A nanobody against an ABM domain-containing protein from Rhodobacterales

The starting design was a 125-residue nanobody that lay against a mostly helical surface of its target, an ABM domain-containing protein from Rhodobacterales, using its framework as well as all three CDR loops. The structures and outcomes here are all computational, with each verdict resting on a predicted interface and none on an experiment.

Target sequence: MPEIRRTIMNTFKDVQECQMFVMILKQKWSEFDIKLKDKLTVEIATDVADPCKHTAYVTAKSVEDFKLVEEWARKEVLPLRNKFAPKNNTFTCELDARFEFGGG

Starting nanobody: QVQLVESGGGSVQAGGSLRLSCAASGTTLGIDQFGWFRQAPGKEREGVAALDTADGKPYYADSVKGRFTVSLDNAKNTVYLQMNSLKPEDTALYYCAAWGGDPNRRSRRPAKVYWGQGTQVTVSA

In silico complex, binder last:
């Protein structure tokens, strides 16, 4: 079954707002405690070239788990994002392929 | 309009404690997030701690978790940063910040951010 990936891109008006948002977001995710059916991955990143740009990726193995995480994020993350009101672009995909190279 | 004034900085030996204060004055209606930042010489400014004004929940950078505590005294409109087990690496200029929601923000304006002028913390070995 294809994995579902949500990609979230936020652009903040300055670096300090981005830093504060990411700091709070990391702690909120560390406190995530919803029981899921399968493994789910959340990755949080900052653009290398523009420290005002933050991205997050949620990868779920089922629609059921994705919907549980989506509801949690609506309660915990959306109010936080609205406080800073960054420019947001979000889309949800089915994962078409994954390649891994090198040792490890 | 909100004004933030930090105080409580100073010099202390490693292992010591300091308590920073950030007094907020003016129209604080709509402030929904407080934060502490720091900037060490030659480094970029970094987030240290934050506090949600609705429920008082604190958030911390990994580097200070377990050593620093942020809190809010609503009666005094003052945010505190209790810094324990201080290390030379904590030496920095510490800034208070506040983010306010504009009731019309979603349709017209972004949230406003207010900054204090900073208070120096120096931790000697």
């Amino acid at each position: 079954m294809p994995e579902i990936r949500r990609t979230i891109m936020n652009t903040f008006k300055d670096v300090q707002e981005c830093q504060m948002f990411v700091m709070i977001l990391k702690q909120k995710w560390s406190e995530f405690d919803i029981k899921l059916k399968d493994k789910l991955t959340v990755e949080i990143a900052t653009d290398v070239a523009d420290p005002c740009k933050h991205t997050a990726y949620v990868t779920a193995k089922s629609v059921e788990d994705f919907k549980l995480v989506e509801e949690w994020a609506r309660k915990e993350v959306l109010p936080l994002r609205n406080k800073f009101a960054p420019k947001n672009n979000t889309f949800t995909c089915e994962l078409d392929a994954r390649f891994e190279f090198g040792g490890g | 309009q909100v004004q933030l004034v930090e105080s409580g900085g100073g010099s202390v030996q490693a292992g010591g404690s300091l308590r920073l204060s950030c007094a907020a004055s003016g129209t604080t209606l709509g402030i929904d997030q407080f934060g502490w930042f720091r900037q060490a010489p030659g480094k970029e400014r970094e987030g240290v701690a934050a506090l949600d004004t609705a429920d008082g929940k604190p958030y911390y950078a990994d580097s200070v978790k377990g050593r620093f505590t942020v809190s809010l005294d609503n009666a005094k409109n003052t945010v505190y940063l209790q810094m324990n087990s201080l290390k030379p690496e904590d030496t920095a200029l510490y800034y208070c910040a506040a983010w306010g929601g504009d009731p019309n923000r979603r349709s017209r304006r972004p949230a406003k951010v207010y900054w204090g002028q900073g208070t120096q913390v120096t931790v000697s070995a």

Residues are numbered sequentially along each chain, not by an antibody scheme. The nanobody's framework met target Gln16, Gln19, Met20, Met23, Lys26 and Gln27. In CDR2, Ala50 and Tyr59 lay against target Ile24, while Asp52 and Lys57 formed salt bridges with target Lys83 and Glu31. CDR1 also reached Lys83, and Trp99 of CDR3 rested on target Glu17, Met20 and Phe84. Each candidate was made from the best design so far, the incumbent, and compared with it.

The first candidate, Gln33→Trp with Tyr59→Trp, ranked far lower than the start. In CDR1, Gln33 had hydrogen-bonded to target Lys83. In CDR2, Tyr59 had lain across target Ile24, Gln27 and Lys28, with a hydrogen bond to the lysine. The mutant could not be placed reliably on the target, so whether either large indole was a poor fit remained open.

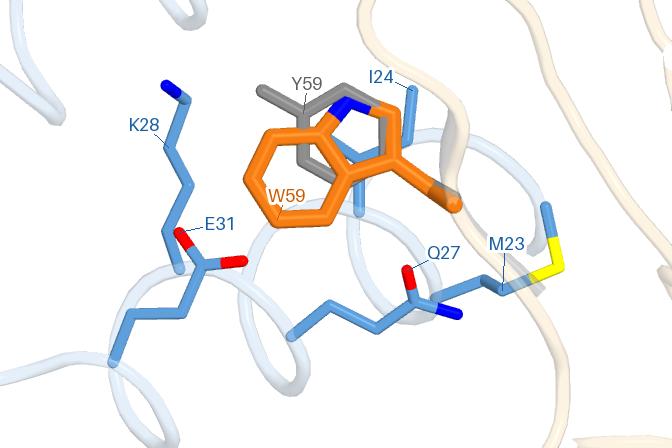
Tyr59→Trp near target Ile24, Gln27 and Lys28, with the old side chain gray, the new one orange and target residues blue. In every panel, a dashed line is a polar contact in that particular model; only those that persist from model to model count as bonds in the text.

Ala50→Leu, Asp52→Leu and Tyr59→Asp, all in CDR2, were together predicted to be strongly deleterious. No trustworthy binding mode emerged. The mutations enlarged a small residue facing target Met20 and Ile24, removed the charge paired with target Lys83, and exchanged an aromatic ring for a short carboxylate. Any of these could have unsettled the interface.

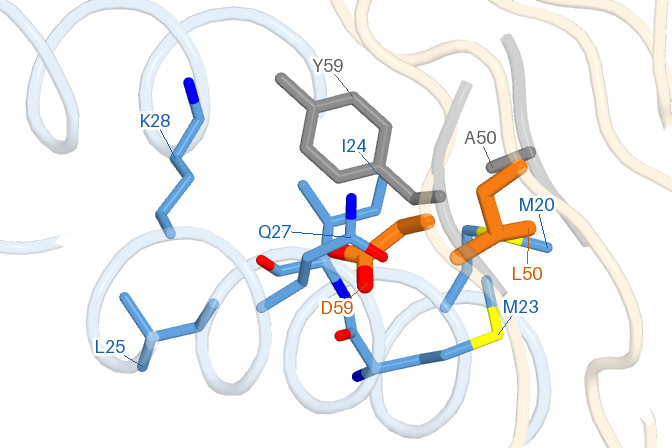
Tyr59→Asp and Ala50→Leu, laid onto the earlier design's pose, near target Met20, Ile24, Gln27 and Lys28.

Asp32→Gln with Val113→Lys scored above the start and became the incumbent. In CDR3, Val113 had only grazed target Glu17, whereas the longer, positive lysine formed a salt bridge with target Asp14. In CDR1, Gln32 gave up the backbone hydrogen bond and most of the packing that Asp32 had with target Lys83. The new charge pair seemed the likelier source of the gain, though it was not tested alone.

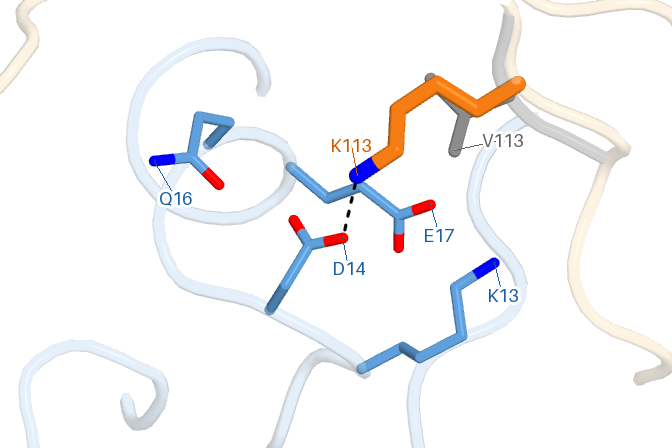
Val113→Lys beside target Lys13, Asp14, Gln16 and Glu17.

Arg108→Ser and Arg109→Phe in CDR3 were jointly expected to hurt. Position 108 had no stable contact before or after. Phe109 settled against target Ala85, which the arginine had only brushed, and the nanobody's Gln33 gained packing on target Lys83. The design lost ground despite these additions, so the contacts did not explain the result.

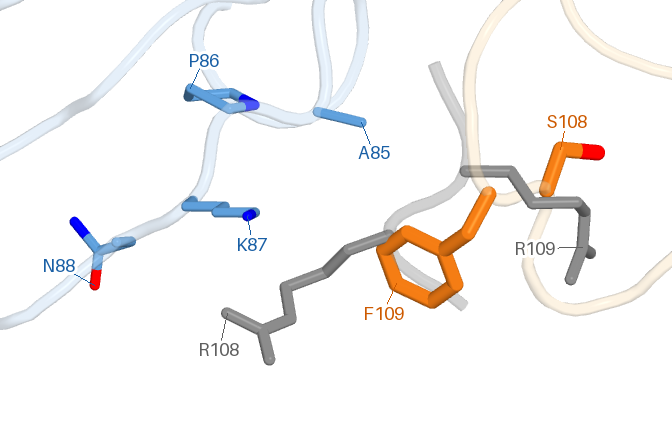
Arg109→Phe and Arg108→Ser by target Ala85, Pro86, Lys87 and Asn88.

The candidate carrying Asp52→Gln and Ala111→Glu ranked far below the incumbent. Gln52 still hydrogen-bonded to target Lys83, but a neutral amide cannot form a salt bridge, and the nanobody's Gln33 lost its own bond to that lysine. In CDR3, Glu111 found no steady partner where alanine had lightly touched target Lys13, Lys83 and Phe84. A nearby acid evidently did not guarantee a replacement charge pair.

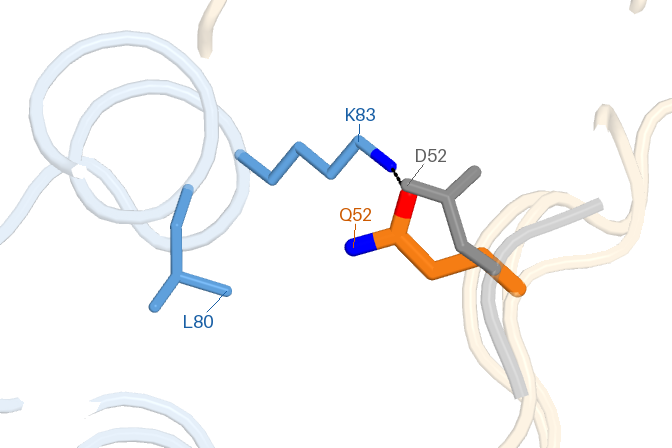
Asp52→Gln with target Leu80 and Lys83.

Trp99→Pro with Arg108→Leu also scored far lower, and the modelled complex was unreliable. Arg108 had held no steady contact, but Trp99 had covered target Glu17, Met20 and Phe84 and hydrogen-bonded to the glutamate. Proline offers neither a broad ring face nor a hydrogen-bond donor, and it constrains the backbone, which made it the more plausible cause.

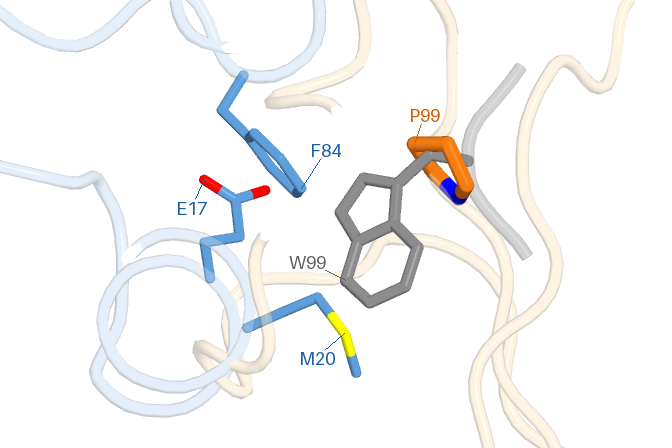
Trp99→Pro, laid onto the earlier design's pose, with target Glu17, Met20 and Phe84.

Gly30→Leu, Gln32→Lys and Pro58→Gly were predicted to be beneficial, and all three were carried forward. Lys32 restored the packing and backbone hydrogen bond to target Lys83 that glutamine had lacked. Aspartate had made the same contacts, so they did not seem to depend on charge. Position 30 in CDR1 stayed clear of the target, and Gly58 in CDR2 kept proline's backbone bond to target Gln27. The gain could not be assigned to one mutation.

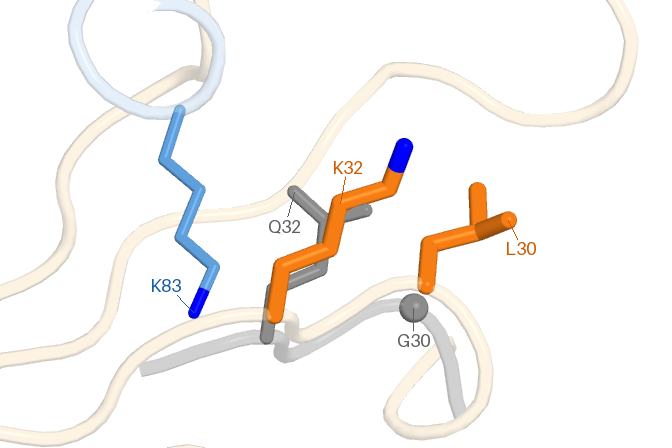
Gln32→Lys and Gly30→Leu, shown with target Lys83.

Asp52→Ile combined with Arg108→Lys ranked lower than this new incumbent. Isoleucine gave up the salt bridge to target Lys83 for a glancing contact with target Ile24. Lys108, where arginine had had no partner, just reached target Ala85, and the nanobody's Ala111 gained a backbone-to-backbone hydrogen bond with Lys83. These additions apparently did not make up for the missing charge pair.

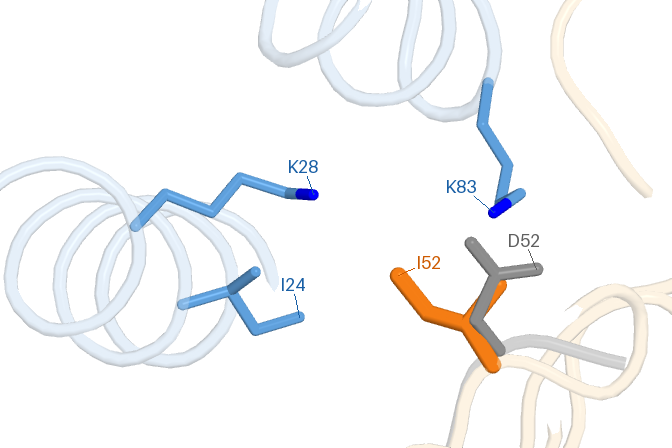
Asp52→Ile among target Ile24, Lys28 and Lys83.

A large drop in rank followed Lys32→Trp and Pro110→Glu. Trp32 only skimmed target Lys83, without the backbone bond, and Glu110 in CDR3 lost proline's packing on target Ala85. Farther away, framework Arg45 and Gly47 both lost backbone hydrogen bonds to target Gln19, suggesting that the whole nanobody had shifted.

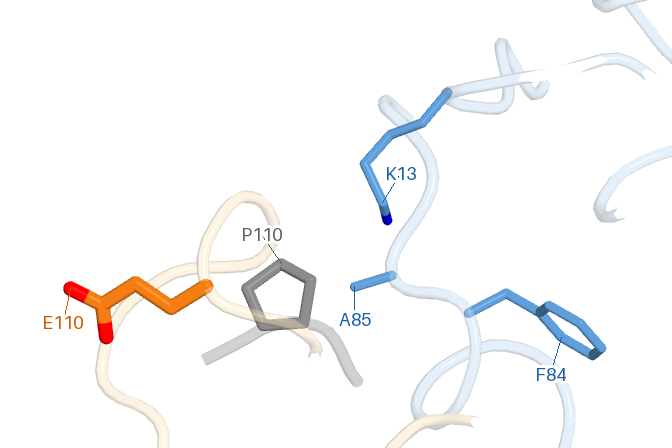
Pro110→Glu near target Lys13, Phe84 and Ala85.

Gly58→Thr, Pro110→Trp and Ala111→Ile together scored below the incumbent. Thr58 kept the backbone bond to target Gln27, and Ile111 packed against target Lys83 more fully than alanine had. Trp110, for all its size, lost the contact with target Ala85. Proline's compact ring may have both suited that spot and held the loop in shape.

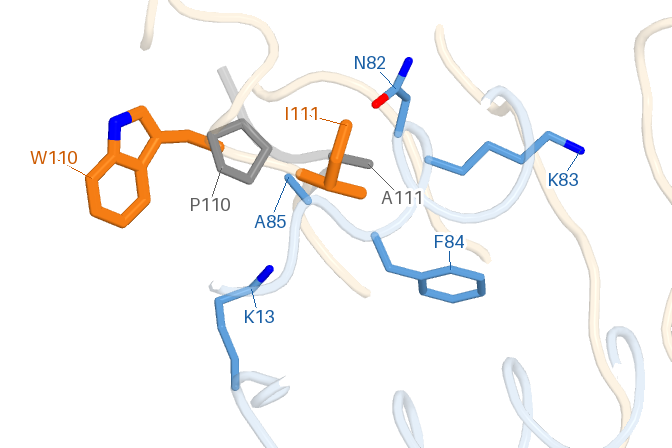
Pro110→Trp and Ala111→Ile beside target Lys13 and the stretch from Asn82 to Ala85.

Asp52→Thr with Lys57→Tyr was expected to hurt badly. Both CDR2 salt bridges disappeared. Thr52 no longer engaged target Lys83, and Tyr57 packed on and hydrogen-bonded to target Glu31 without being able to match its charge. Polar but neutral side chains appeared to be poor substitutes opposite these charged residues.

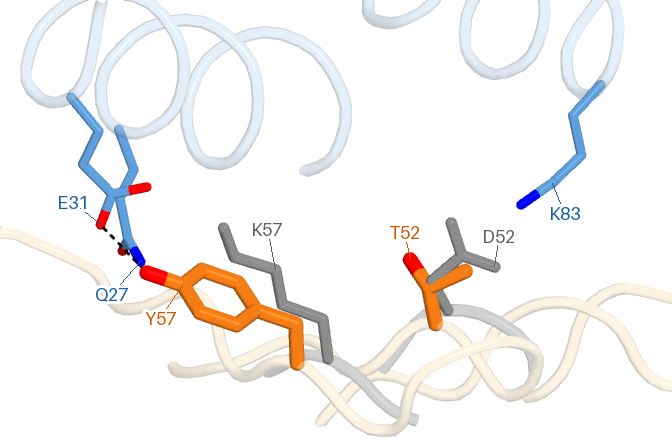
Lys57→Tyr and Asp52→Thr with target Gln27, Glu31 and Lys83.

The combination of Gly35→Glu, Gly58→Ser and Ala111→Gly was predicted to be deleterious. Ser58 preserved the backbone bond to target Gln27, while Gly111 lost alanine's light touch on target Lys83. In CDR1, Glu35 pressed against target Met20, which glycine had scarcely reached. The nanobody's Trp99 lost both its packing on Met20 and its bond to target Glu17, and the bridge from Lys113 to target Asp14 broke. The glutamate may have crowded the tryptophan while bringing charge onto a hydrophobic surface.

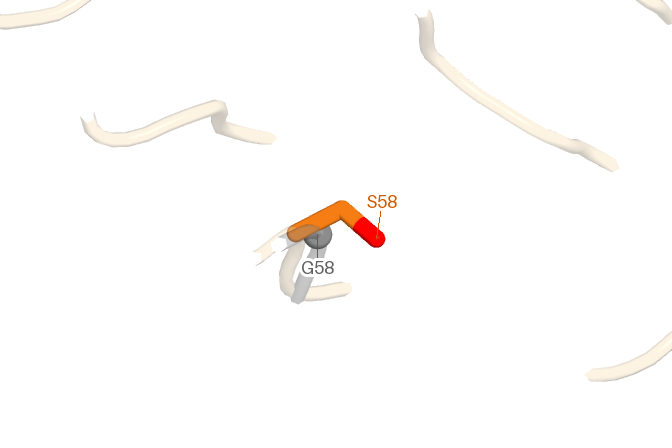
Gly58→Ser, with no target residue close enough to be drawn.

With Gly58→Arg and Tyr59→Ile, the design ranked far lower. Its placement was too uncertain to read new contacts. The old pair had supplied a backbone bond to target Gln27 and a ring spanning target Ile24, Gln27 and Lys28. Isoleucine is hydrophobic but lacks tyrosine's flat face and hydroxyl, although the long arginine beside it may have shared the blame.

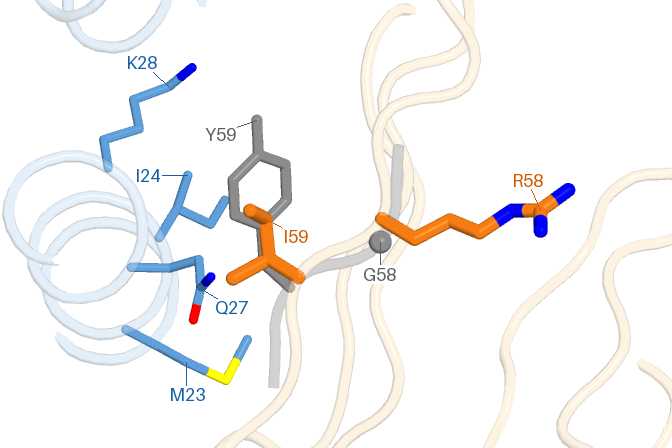
Tyr59→Ile and Gly58→Arg near target Met23, Ile24, Gln27 and Lys28.

Gln33→Leu and Ala111→Leu were expected to help, and this candidate took over as the incumbent. Position 33 exchanged its hydrogen bond and packing with target Lys83 for packing on target Ile24 and Phe84, a hydrophobic pair well matched to leucine. Leu111 lay against Lys83, whose long aliphatic stem alanine had hardly touched. Better nonpolar packing was a reasonable explanation, but isoleucine at 111 had made a similar contact in a losing candidate, so that contact alone did not ensure a gain.

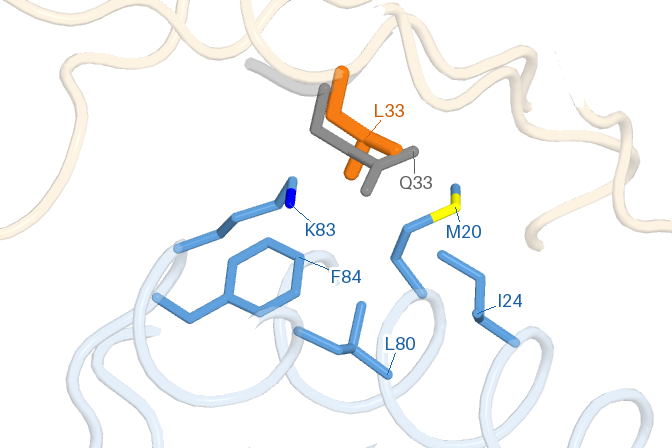
Gln33→Leu among target Met20, Ile24, Leu80, Lys83 and Phe84.

Lys57→Ala with Trp99→Phe scored below the double-leucine incumbent. Ala57 could not keep the salt bridge to target Glu31, and nearby Tyr59 lost its packing and hydrogen bond with target Lys28. The smaller Phe99 held on to target Phe84 but let go of Glu17 and Met20. Both regions lost contacts, and either could have accounted for the drop.

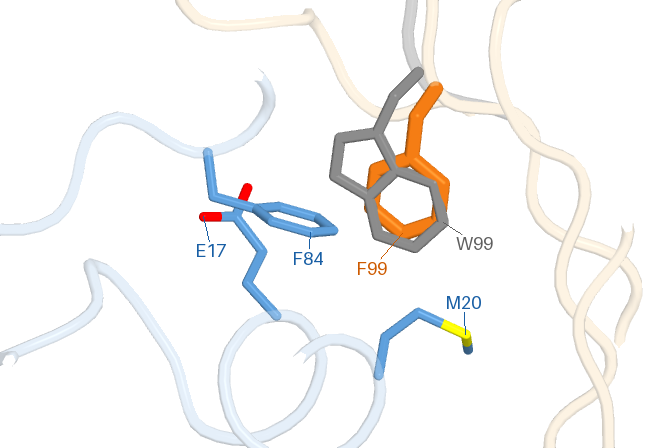
Trp99→Phe with target Glu17, Met20 and Phe84.

Ala50→Asp and Tyr59→Ser were predicted to be severely deleterious, and no dependable complex was obtained. Both original residues had packed on target Ile24. Aspartate would put a charge against that hydrophobic side chain, and serine, although it keeps a hydroxyl, is too short to cover the surface that tyrosine had spanned.

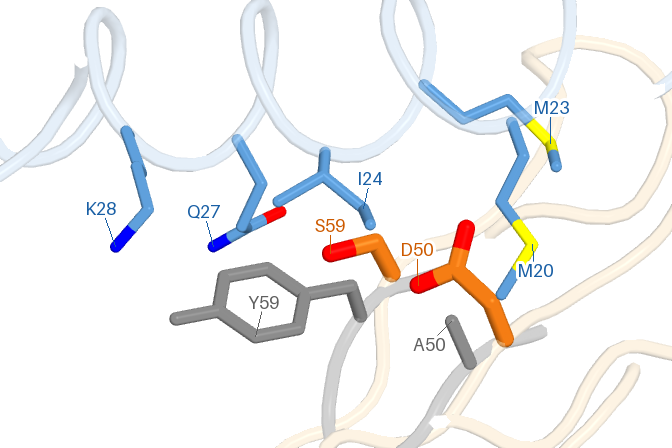
Tyr59→Ser and Ala50→Asp, laid near target Met20, Ile24, Gln27 and Lys28.

Paired with Pro110→Leu, Trp99→Phe ranked lower than the incumbent. Phe99 again retained only target Phe84, and Leu110 left target Ala85 for a faint contact with target Lys13. The nanobody's Lys113 gained a salt bridge to target Glu17, but Leu33 lost its packing on Phe84 and Tyr59 its bond to target Lys28. The extra charge pair seemingly did not offset these scattered losses.

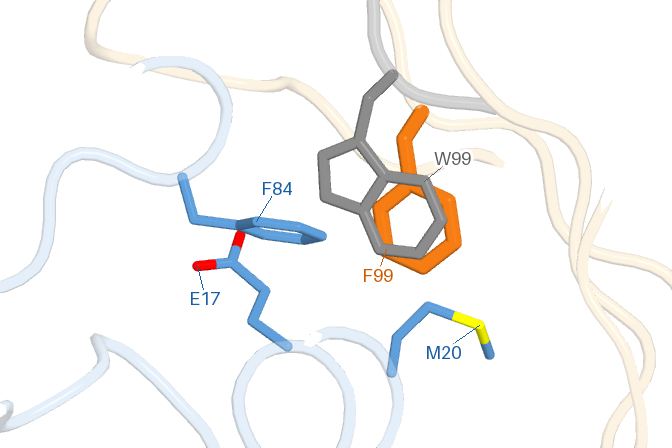
Trp99→Phe shown against target Glu17, Met20 and Phe84.

Asp52→Ile together with Trp99→Phe was expected to hurt. Here Phe99 packed on target Glu17, Met20 and Phe84 as tryptophan had, but without an indole NH it could not hydrogen-bond to the glutamate. Ile52 traded the salt bridge for marginal contacts with target Ile24, Leu80 and Lys83, and the nanobody's Leu33 came away from Ile24 and Phe84. Making these two positions more hydrophobic had left the interface less well packed.

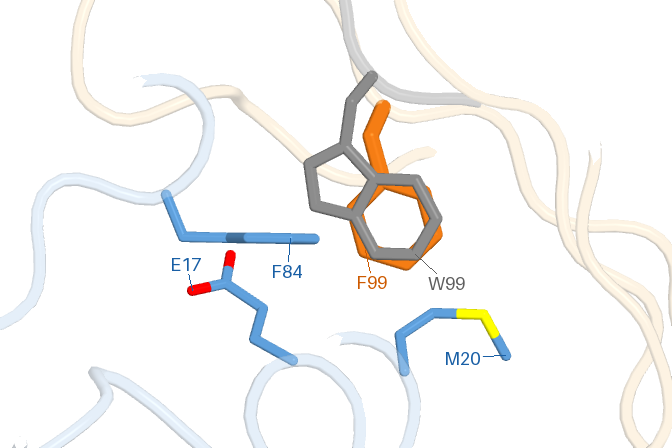
Trp99→Phe beside target Glu17, Met20 and Phe84.

The best design was therefore the one produced by Gln33→Leu and Ala111→Leu. It ranked far above the start and had a confidently predicted interface. Its net mutations were Gly30→Leu, Asp32→Lys, Gln33→Leu, Pro58→Gly, Ala111→Leu and Val113→Lys.

Final nanobody: QVQLVESGGGSVQAGGSLRLSCAASGTTLLIKLFGWFRQAPGKEREGVAALDTADGKGYYADSVKGRFTVSLDNAKNTVYLQMNSLKPEDTALYYCAAWGGDPNRRSRRPLKKYWGQGTQVTVSA

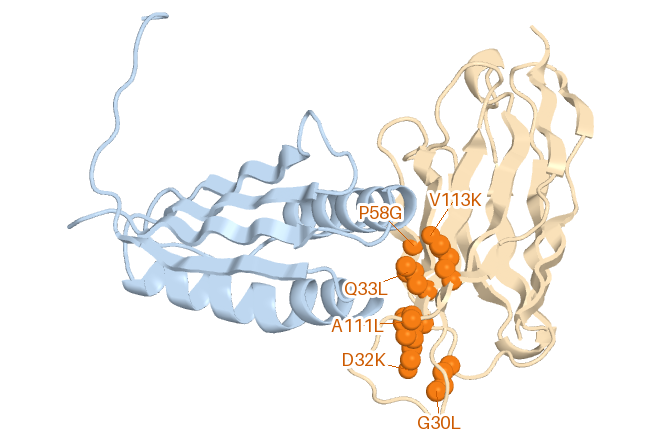
The whole final complex, with the target pale blue, the nanobody pale orange and side chains that differ from the start as orange spheres.

Because every mutation was tested in company, the preferences are inferences. The predictions favored nonpolar cover for target Met20, Ile24 and Phe84, supplied by the nanobody's Leu33, framework Phe37, a small Ala50 and Trp99, whose indole also bonded to target Glu17. They favored tyrosine at 59 across target Ile24, Gln27 and Lys28, and proline at 110 and leucine at 111 against target Ala85 and Lys83. Around this packing they favored matched charges: binder Asp52 to target Lys83, Lys57 to Glu31, Lys113 to Asp14 and the unvaried Asp62 to Lys26. Backbone hydrogen bonds from binder positions 45 and 47 to target Gln19, and from 58 and 60 to Gln27, completed the interface, with glycine at 58 in the best design.

The predictions disfavored candidates that removed the charge at 52 or 57, shrank Trp99, replaced Pro110, or put an acid at 35 or 50 facing the hydrophobic patch. Above all, they argued for keeping Tyr59, since no candidate that replaced it gave a reliable complex.